A surface crowded with arginine and lysine poses a double chemical problem: each side chain ends in a positive charge but carries it on a stalk of hydrocarbon, and a partner has to accommodate both. This site on a bacterial L,D-transpeptidase was such a surface, built mostly from loops. All structures and binding outcomes described here were computed, not measured.

Target sequence: MPPRVKNAILKLKTRFGLKPGDAAVVVDPELQRLYVVRDGKIESTYPVSTALKGLGNRNGSYQTPTGTHRVCQKYGKDAPIGTIFRARRDTGKIAKIYTDKTDTPKDYVITRILRLEGLEKGINKGRGIDSYRRLIYIHGTPEEGLIGTPASHGCIRMKNADVIALFDTVPVGTLVEILGQVPHLRSDL

Starting binder, a two-helix minibinder of 66 residues: RRRIRLLIREFDRELQEFLREMDRRWPRSGLSEEFFDREYDRALEKFLEEWDERFREFDRRYARRR

A model of the two together, with the target as the first chain:
């Protein structure tokens, strides 16, 4: 395991109650990767896209928040690949998915949603800096060709098959560490 | 008659305004931090429920597939 991933898992064990047998998710915005880790081993690695504007925890920044989070809500179980969501609601409509480098105005939330809540008061939880209030998700995207480079407005975007696999692997309550520096981004704003 | 993009933009705008208003309200509220945070999250969920209904009404009115 990369040292930053090992350090994240140690943090989750010692400070956030990660137990033997539990999956944990580690997002590395520098590498644009998401890892599923169980019992000290990486089970899966997925390319992702995090925010174009980089890392930041402020409400309205359009940056990807850092630190310890939890999957608090999941939407889209059994929905067809490409199902469009609006305000957490399955619309019954299917997006076209682009595998080339097309950048489209149709950056919908599609396929699956894993909603995150911050667990670190004063960092990603609380007034002005709250990941839950910001509606930060891990979700599918019609812009699969952009996955692997920063492209979102704060959320963590995944290829549609990958987000289905993640959704099926991790229950509500799963700890998610988004790698970054503390208290880095409050002072940037 | 496709106004879904306008409705999505309105949602985003109102969400950002809701967050700004609640953040501004804290210093003047007189409430403890814990109580204010519960009220904030409760109000947010109510805001989201109201918008879920607005999207549902839009879908019923225009009977769309997307």
């Amino acid at each position: 395991m990369p040292p930053r991933v090992k350090n994240a898992i140690l943090k989750l064990k010692t400070r956030f109650g990660l137990k033997p047998g539990d999956a944990a998710v580690v997002v590395d915005p520098e590498l644009q990767r998401l890892y599923v880790v169980r019992d000290g081993k990486i089970e899966s690695t997925y390319p992702v896209s995090t925010a174009l504007k980089g890392l930041g925890n402020r409400n309205g920044s359009y940056q990807t928040p850092t630190g310890t989070h939890r999957v608090c809500q999941k939407y889209g179980k059994d929905a067809p690949i490409g199902t469009i969501f609006r305000a957490r609601r399955d619309t019954g409509k299917i997006a076209k998915i682009y595998t080339d480098k097309t950048d489209t105005p149709k950056d919908y939330v599609i396929t699956r949603i894993l909603r995150l809540e911050g667990l670190e008061k004063g960092i990603n939880k609380g007034r002005g800096i709250d990941s839950y209030r910001r509606l930060i998700y891990i979700h599918g995207t019609p812009e699969e060709g952009l996955i692997g480079t920063p492209a979102s407005h704060g959320c963590i975007r995944m290829k549609n098959a990958d987000v289905i696999a993640l959704f099926d692997t991790v229950p509500v309550g799963t700890l998610v560490e988004i790698l970054g520096q503390v208290p880095h981004l409050r002072s940037d704003l | 008659r496709r106004r879904i993009r306008l409705l999505i933009r309105e949602f985003d705008r109102e969400l950002q305004e809701f967050l700004r208003e609640m953040d501004r309200r804290w210093p003047r509220s007189g409430l403890s931090e814990e109580f204010f945070d519960r009220e904030y999250d409760r109000a947010l969920e109510k805001f989201l429920e109201e918008w879920d209904e607005r999207f549902r009404e839009f879908d019923r009115r225009y009977a769309r597939r997307r």

Each mutant was made from the best design so far, called the reference, and compared with it.

## Mutant 1: L19D

Leu19, in the binder's first helix, rested against target Arg133. In the L19D variant, the predicted bond with the target was weaker than in the reference. No reliable bound arrangement emerged. An aspartate near an arginine can look attractive, but the shorter, charged side chain probably gave up useful nonpolar contact.

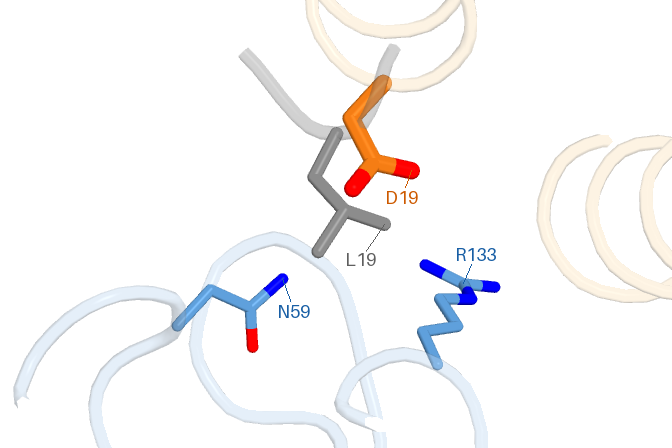
L19D beside target Asn59 and Arg133, with the old side chain gray, the new one orange and target residues blue. These views use one predicted model apiece and draw its polar contacts as dashes; the description keeps to bonds found in a majority of the models.

## Mutant 2: D52E, A63P, R66I

Binder Asp52, in the second helix, grazed target Ala87, Arg88 and Arg89. In the binder's tail, Ala63 had no steady partner and Arg66 brushed target Lys93. This set was predicted to outperform the reference by far, and became the new reference.

Glu52 formed a salt bridge with target Arg88 and lay against Ala87, while Pro63 skimmed Lys93. Ile66 met target Tyr108 through packing and a backbone hydrogen bond. Elsewhere, binder Leu19 gained contact with target Asn59, and binder Phe55 a backbone hydrogen bond to Arg89. Glutamate's longer reach and an anchored tail plausibly helped, though neither was tested alone.

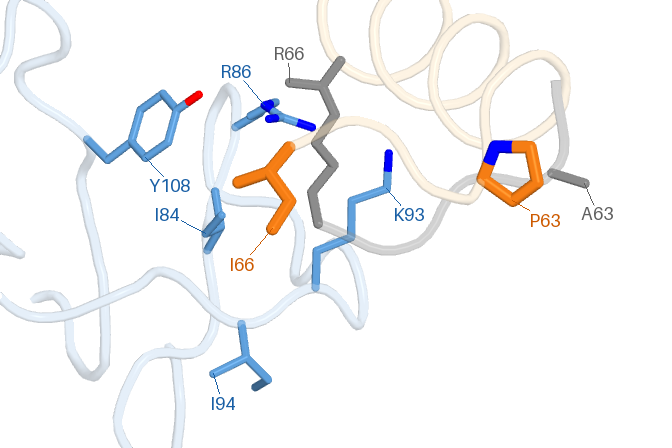
R66I and A63P near target Ile84, Lys93, Ile94 and Tyr108.

## Mutant 3: R24I, D41F, L48K, E52L

Binder Arg24 grazed target Arg133's neighbor in the site, Arg127. On the second helix, Asp41 and Glu52 paired with target Arg133 and Arg88, and Leu48 covered Arg88 and Leu135. Predicted affinity was severely compromised. The complex could not be modelled confidently, perhaps because two acids were removed and a lysine was placed beside an arginine.

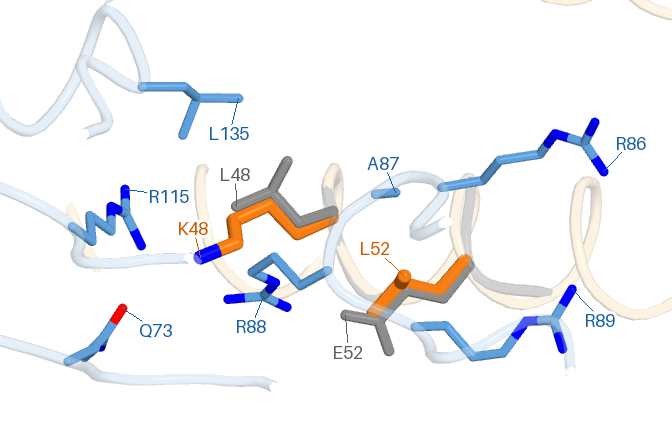
E52L and L48K overlaid on the reference pose, near target Ala87, Arg88 and Leu135.

## Mutant 4: I8E, Q16W, L19D, W26Q

On the first helix, Ile8 touched target Tyr108, Gln16 brushed Gly60 and Tyr62, and Leu19 lay against Asn59, Arg133 and Arg134. The binder's loop residue Trp26 leaned on target Arg127. Following these substitutions, predicted binding was greatly reduced, with no dependable placement. L19D had already hurt alone, and losing two more hydrophobic side chains may have compounded it.

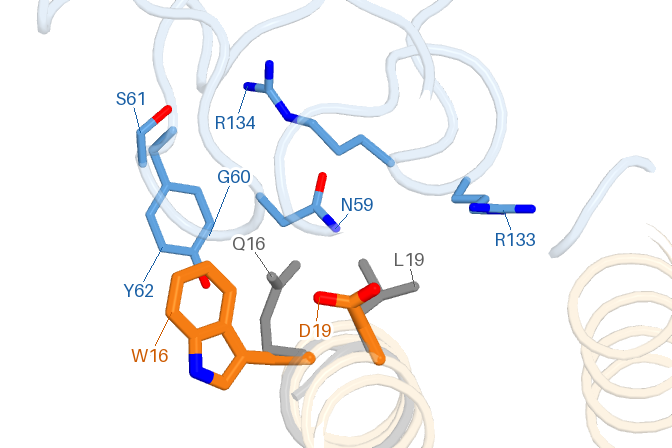
L19D and Q16W overlaid on the reference pose, near target Asn59, Tyr62 and Arg133.

## Mutant 5: L19I, L44T, F55Y, I66F

Binder Leu19 and Leu44 both touched target Arg133, Phe55 covered Arg86 and Ala87, and Ile66 held Tyr108. In this variant, the modelled bond was far weaker than in the reference, and the pose was uncertain. Even modest changes in branching, size or polarity can spoil a fit, but no single substitution could be blamed.

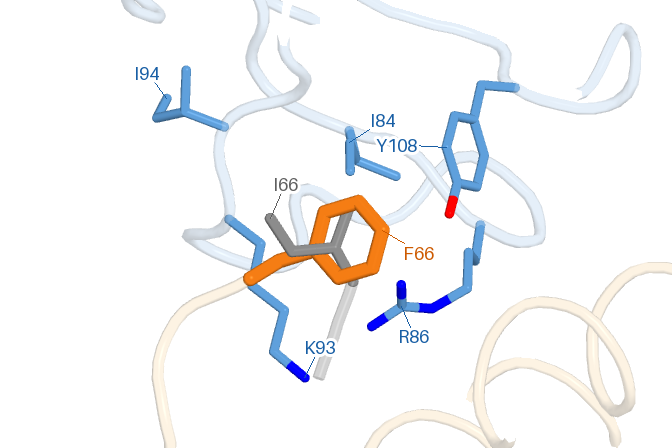
I66F near target Ile84, Ile94 and Tyr108.

## Mutant 6: W26K, R56Y, Y62W, R65Y

Binder Trp26 rested on target Arg127, and Arg56 lay against the like-charged Arg89. In the tail, binder Tyr62 grazed target Lys93, with which Arg65 made a backbone hydrogen bond. The set was predicted to underperform the reference badly. New contacts could not be assigned, although a lysine facing Arg127 was a plausible source of repulsion.

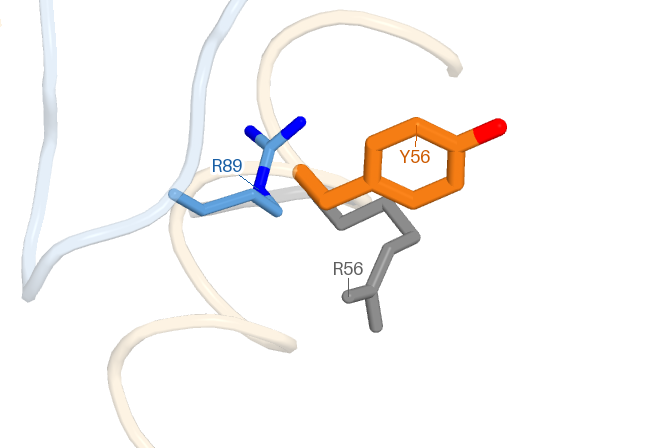
R56Y overlaid on the reference pose, beside target Arg89.

## Mutant 7: R56A

This substitution shortened binder Arg56, on the second helix, where it touched target Arg89. Predicted affinity was essentially unaltered, and the reference stayed. Ala56 still touched Arg89, so the long side chain appeared dispensable. Any relief from repulsion may have been offset by lost packing.

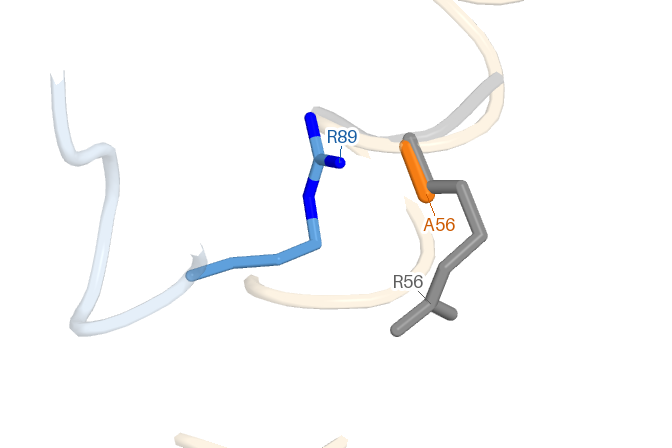
R56A beside target Arg89.

## Mutant 8: I8E, W26Q, E52D, I66R

Binder Ile8 and Ile66 both contacted target Tyr108, Trp26 lay on Arg127, and Glu52 engaged Ala87 and Arg88. Following these substitutions, two of them reversions, computed binding was sharply reduced.

Glu8 gained salt bridges to target Arg86 and Lys106, Gln26 still touched Arg127, and Asp52 kept Arg88 but lost Ala87. Arg66 had no steady partner, and binder Asp12 let go of target Tyr62. The new charge pairs apparently could not repay the lost packing.

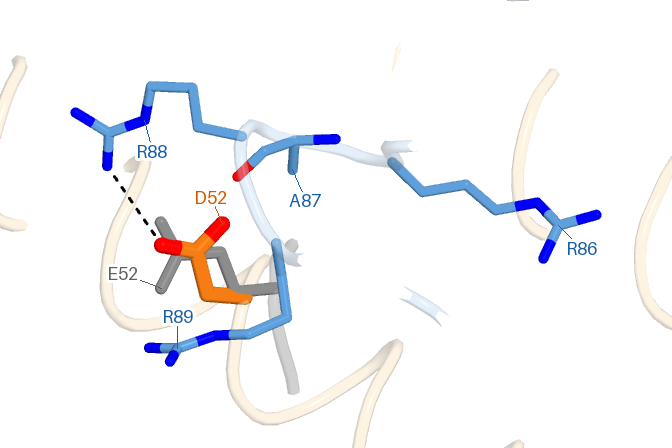
E52D near target Arg86, Ala87, Arg88 and Arg89.

## Mutant 9: D41E, E52F, R65Q

Binder Asp41 and Glu52 formed salt bridges with target Arg133 and Arg88, while Arg65 had its backbone bond to Lys93. In this variant, the predicted association was far weaker than in the reference, with no trustworthy pose. Losing the acid facing Arg88 was one possible cause, inseparable from the other changes.

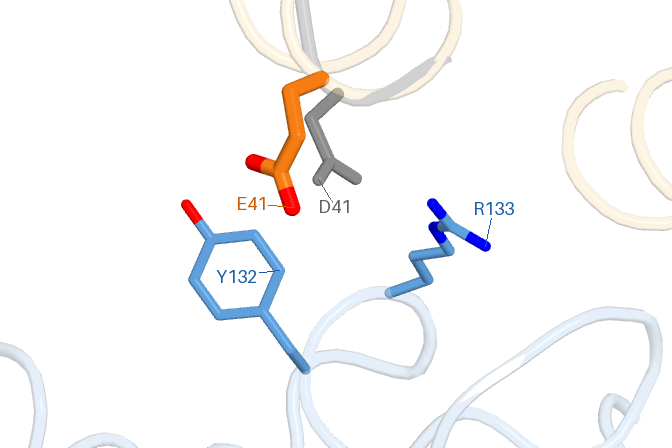
D41E overlaid on the reference pose, beside target Tyr132 and Arg133.

## Mutant 10: I4L

Ile4, early in the binder's first helix, sat against target Arg86. The mutant was predicted to underperform the reference by a wide margin. Leu4 still touched Arg86, but binder Ile8 lost target Tyr108. Leucine and isoleucine differ only in where they branch, which suggested that shape here influenced packing a helical turn away.

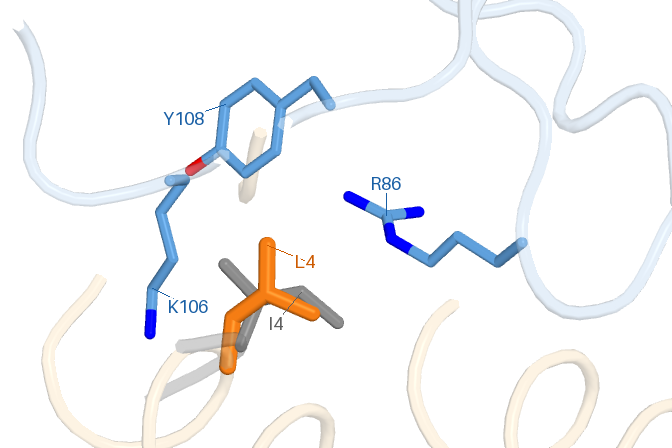
I4L near target Arg86, Lys106 and Tyr108.

## Mutant 11: I4L, L19Q, D59S

Binder Ile4 touched target Arg86, and Leu19 touched Asn59, Arg133 and Arg134. Asp59, on the second helix, formed salt bridges with target Arg86, Arg89 and Lys93. Expected affinity was heavily compromised, and the placement was unresolved. I4L alone had been very costly, so any added price of a polar Gln19 or a neutral Ser59 remained unknown.

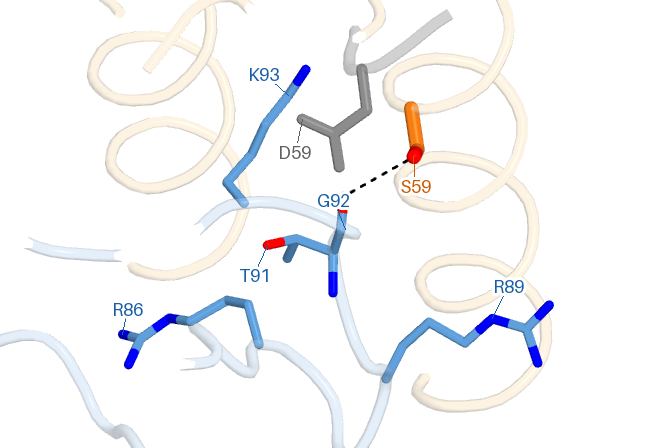
D59S near target Arg86, Arg89 and Lys93.

## Mutant 12: D23I, R56K, R65F, I66V

Asp23, on the first helix, made hydrogen bonds with target Asn59, Arg127 and Gly128. Binder Arg56, Arg65 and Ile66 contacted target Arg89, Lys93 and Tyr108, respectively. Following these substitutions, predicted binding was greatly reduced, and no convincing complex formed. An isoleucine side chain cannot hydrogen-bond, making D23I a reasonable but unproven suspect.

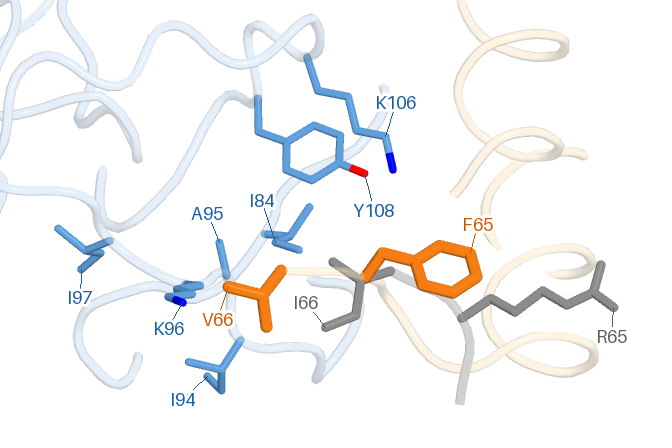
I66V and R65F overlaid on the reference pose, near target Ile94, Lys106 and Tyr108.

## Mutant 13: R65E

Arg65, in the binder's tail, made a backbone hydrogen bond to target Lys93. Predicted affinity improved, and R65E was carried forward. Glu65 kept that bond without adding a salt bridge, so direct contacts did not explain the gain. A negative charge may simply have suited the positive surroundings.

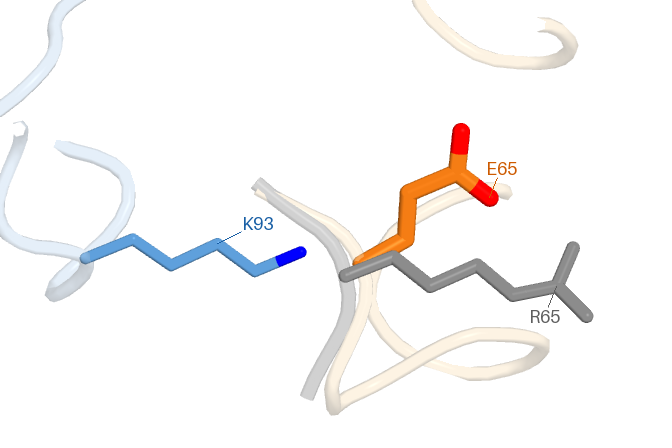
R65E beside target Lys93.

## Mutant 14: E33K

Glu33, early in the binder's second helix, paired with target Lys121 and Arg127. In the E33K variant, the computed bond was far weaker than in the reference. No pose could be trusted, but this charge reversal most likely turned attraction into repulsion.

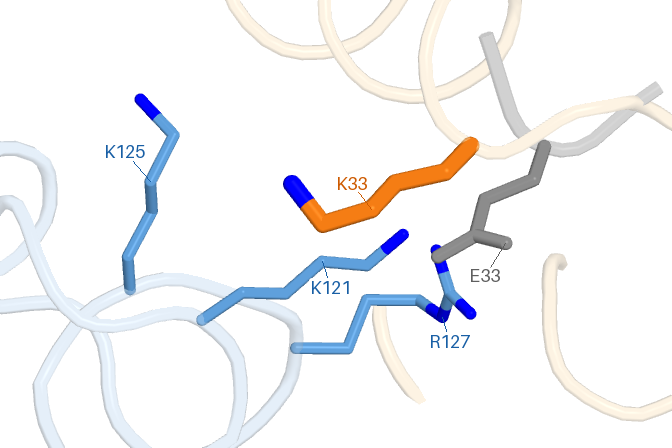
E33K overlaid on the reference pose, near target Lys121, Lys125 and Arg127.

## Mutant 15: L15H, E34D, D41N, L44I

Leu15, on the first helix, touched target Leu135. On the second, Glu34 had no steady partner, while Asp41 paired with target Arg133 and Leu44 lay against it. This set was predicted to outperform the reference, and replaced it.

His15 hydrogen-bonded to the backbone of target Arg133 and rested on Arg134 and Leu135. Asp34 formed a salt bridge with Lys121. Asn41 exchanged the Arg133 salt bridge for a hydrogen bond and touched Tyr132, while Ile44 spanned Tyr132, Arg133 and Leu135. Binder Gln16 and Trp26 also gained packing. Broader coverage around Arg133 probably helped, though credit belonged to the set as a whole.

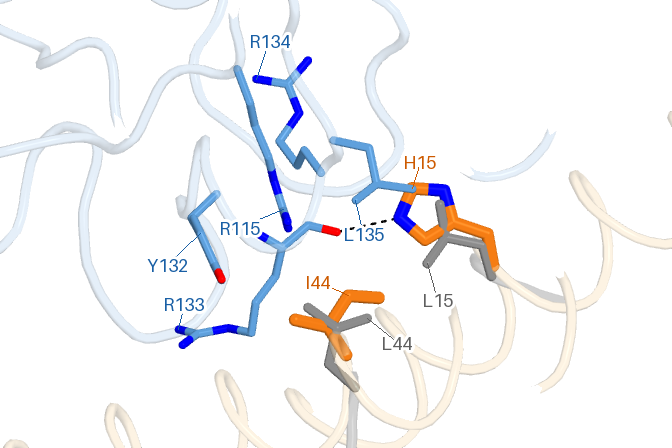
L44I and L15H near target Tyr132, Arg133, Arg134 and Leu135.

## What the predictions favored

Mutant 15 was the best design overall, with predicted binding far better than at the start. It carried L15H, E34D, D41N, L44I, D52E, A63P, R65E and R66I.

Final sequence: RRRIRLLIREFDREHQEFLREMDRRWPRSGLSEDFFDREYNRAIEKFLEEWEERFREFDRRYPREI

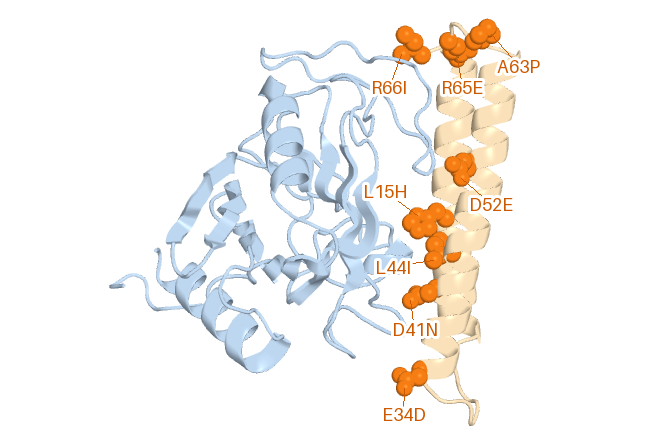
The final complex, with the target pale blue, the binder pale orange and side chains changed from the start as orange spheres.

The predictions favored acids facing the target's positive charges. In the final binder, Asp34 met Lys121, Asp37 met Lys125 and Arg133, Glu45 met Arg88 and Arg115, and Asp59 met Arg89 and Lys93. Single substitutions also favored glutamate over a basic residue at binder positions 33 and 65, whereas position 56 tolerated alanine.

They also favored well-shaped hydrophobic side chains: binder Leu19, Trp26, Tyr40 and Ile44 around target Arg133, Ile4 and Phe55 on Arg86, and Leu48 on Arg88 and Leu135. Polar His15, Asp23 and Asn41 supplied hydrogen bonds from the binder, and Ile66 tied its tail to target Tyr108 through a backbone bond. Most of these roles rested on modelled contacts, without individual tests.

The clearest things to avoid were a positive charge at binder position 33, aspartate at 19 and leucine at 4. More tentatively, the predictions favored adding negative charge only where existing packing survived.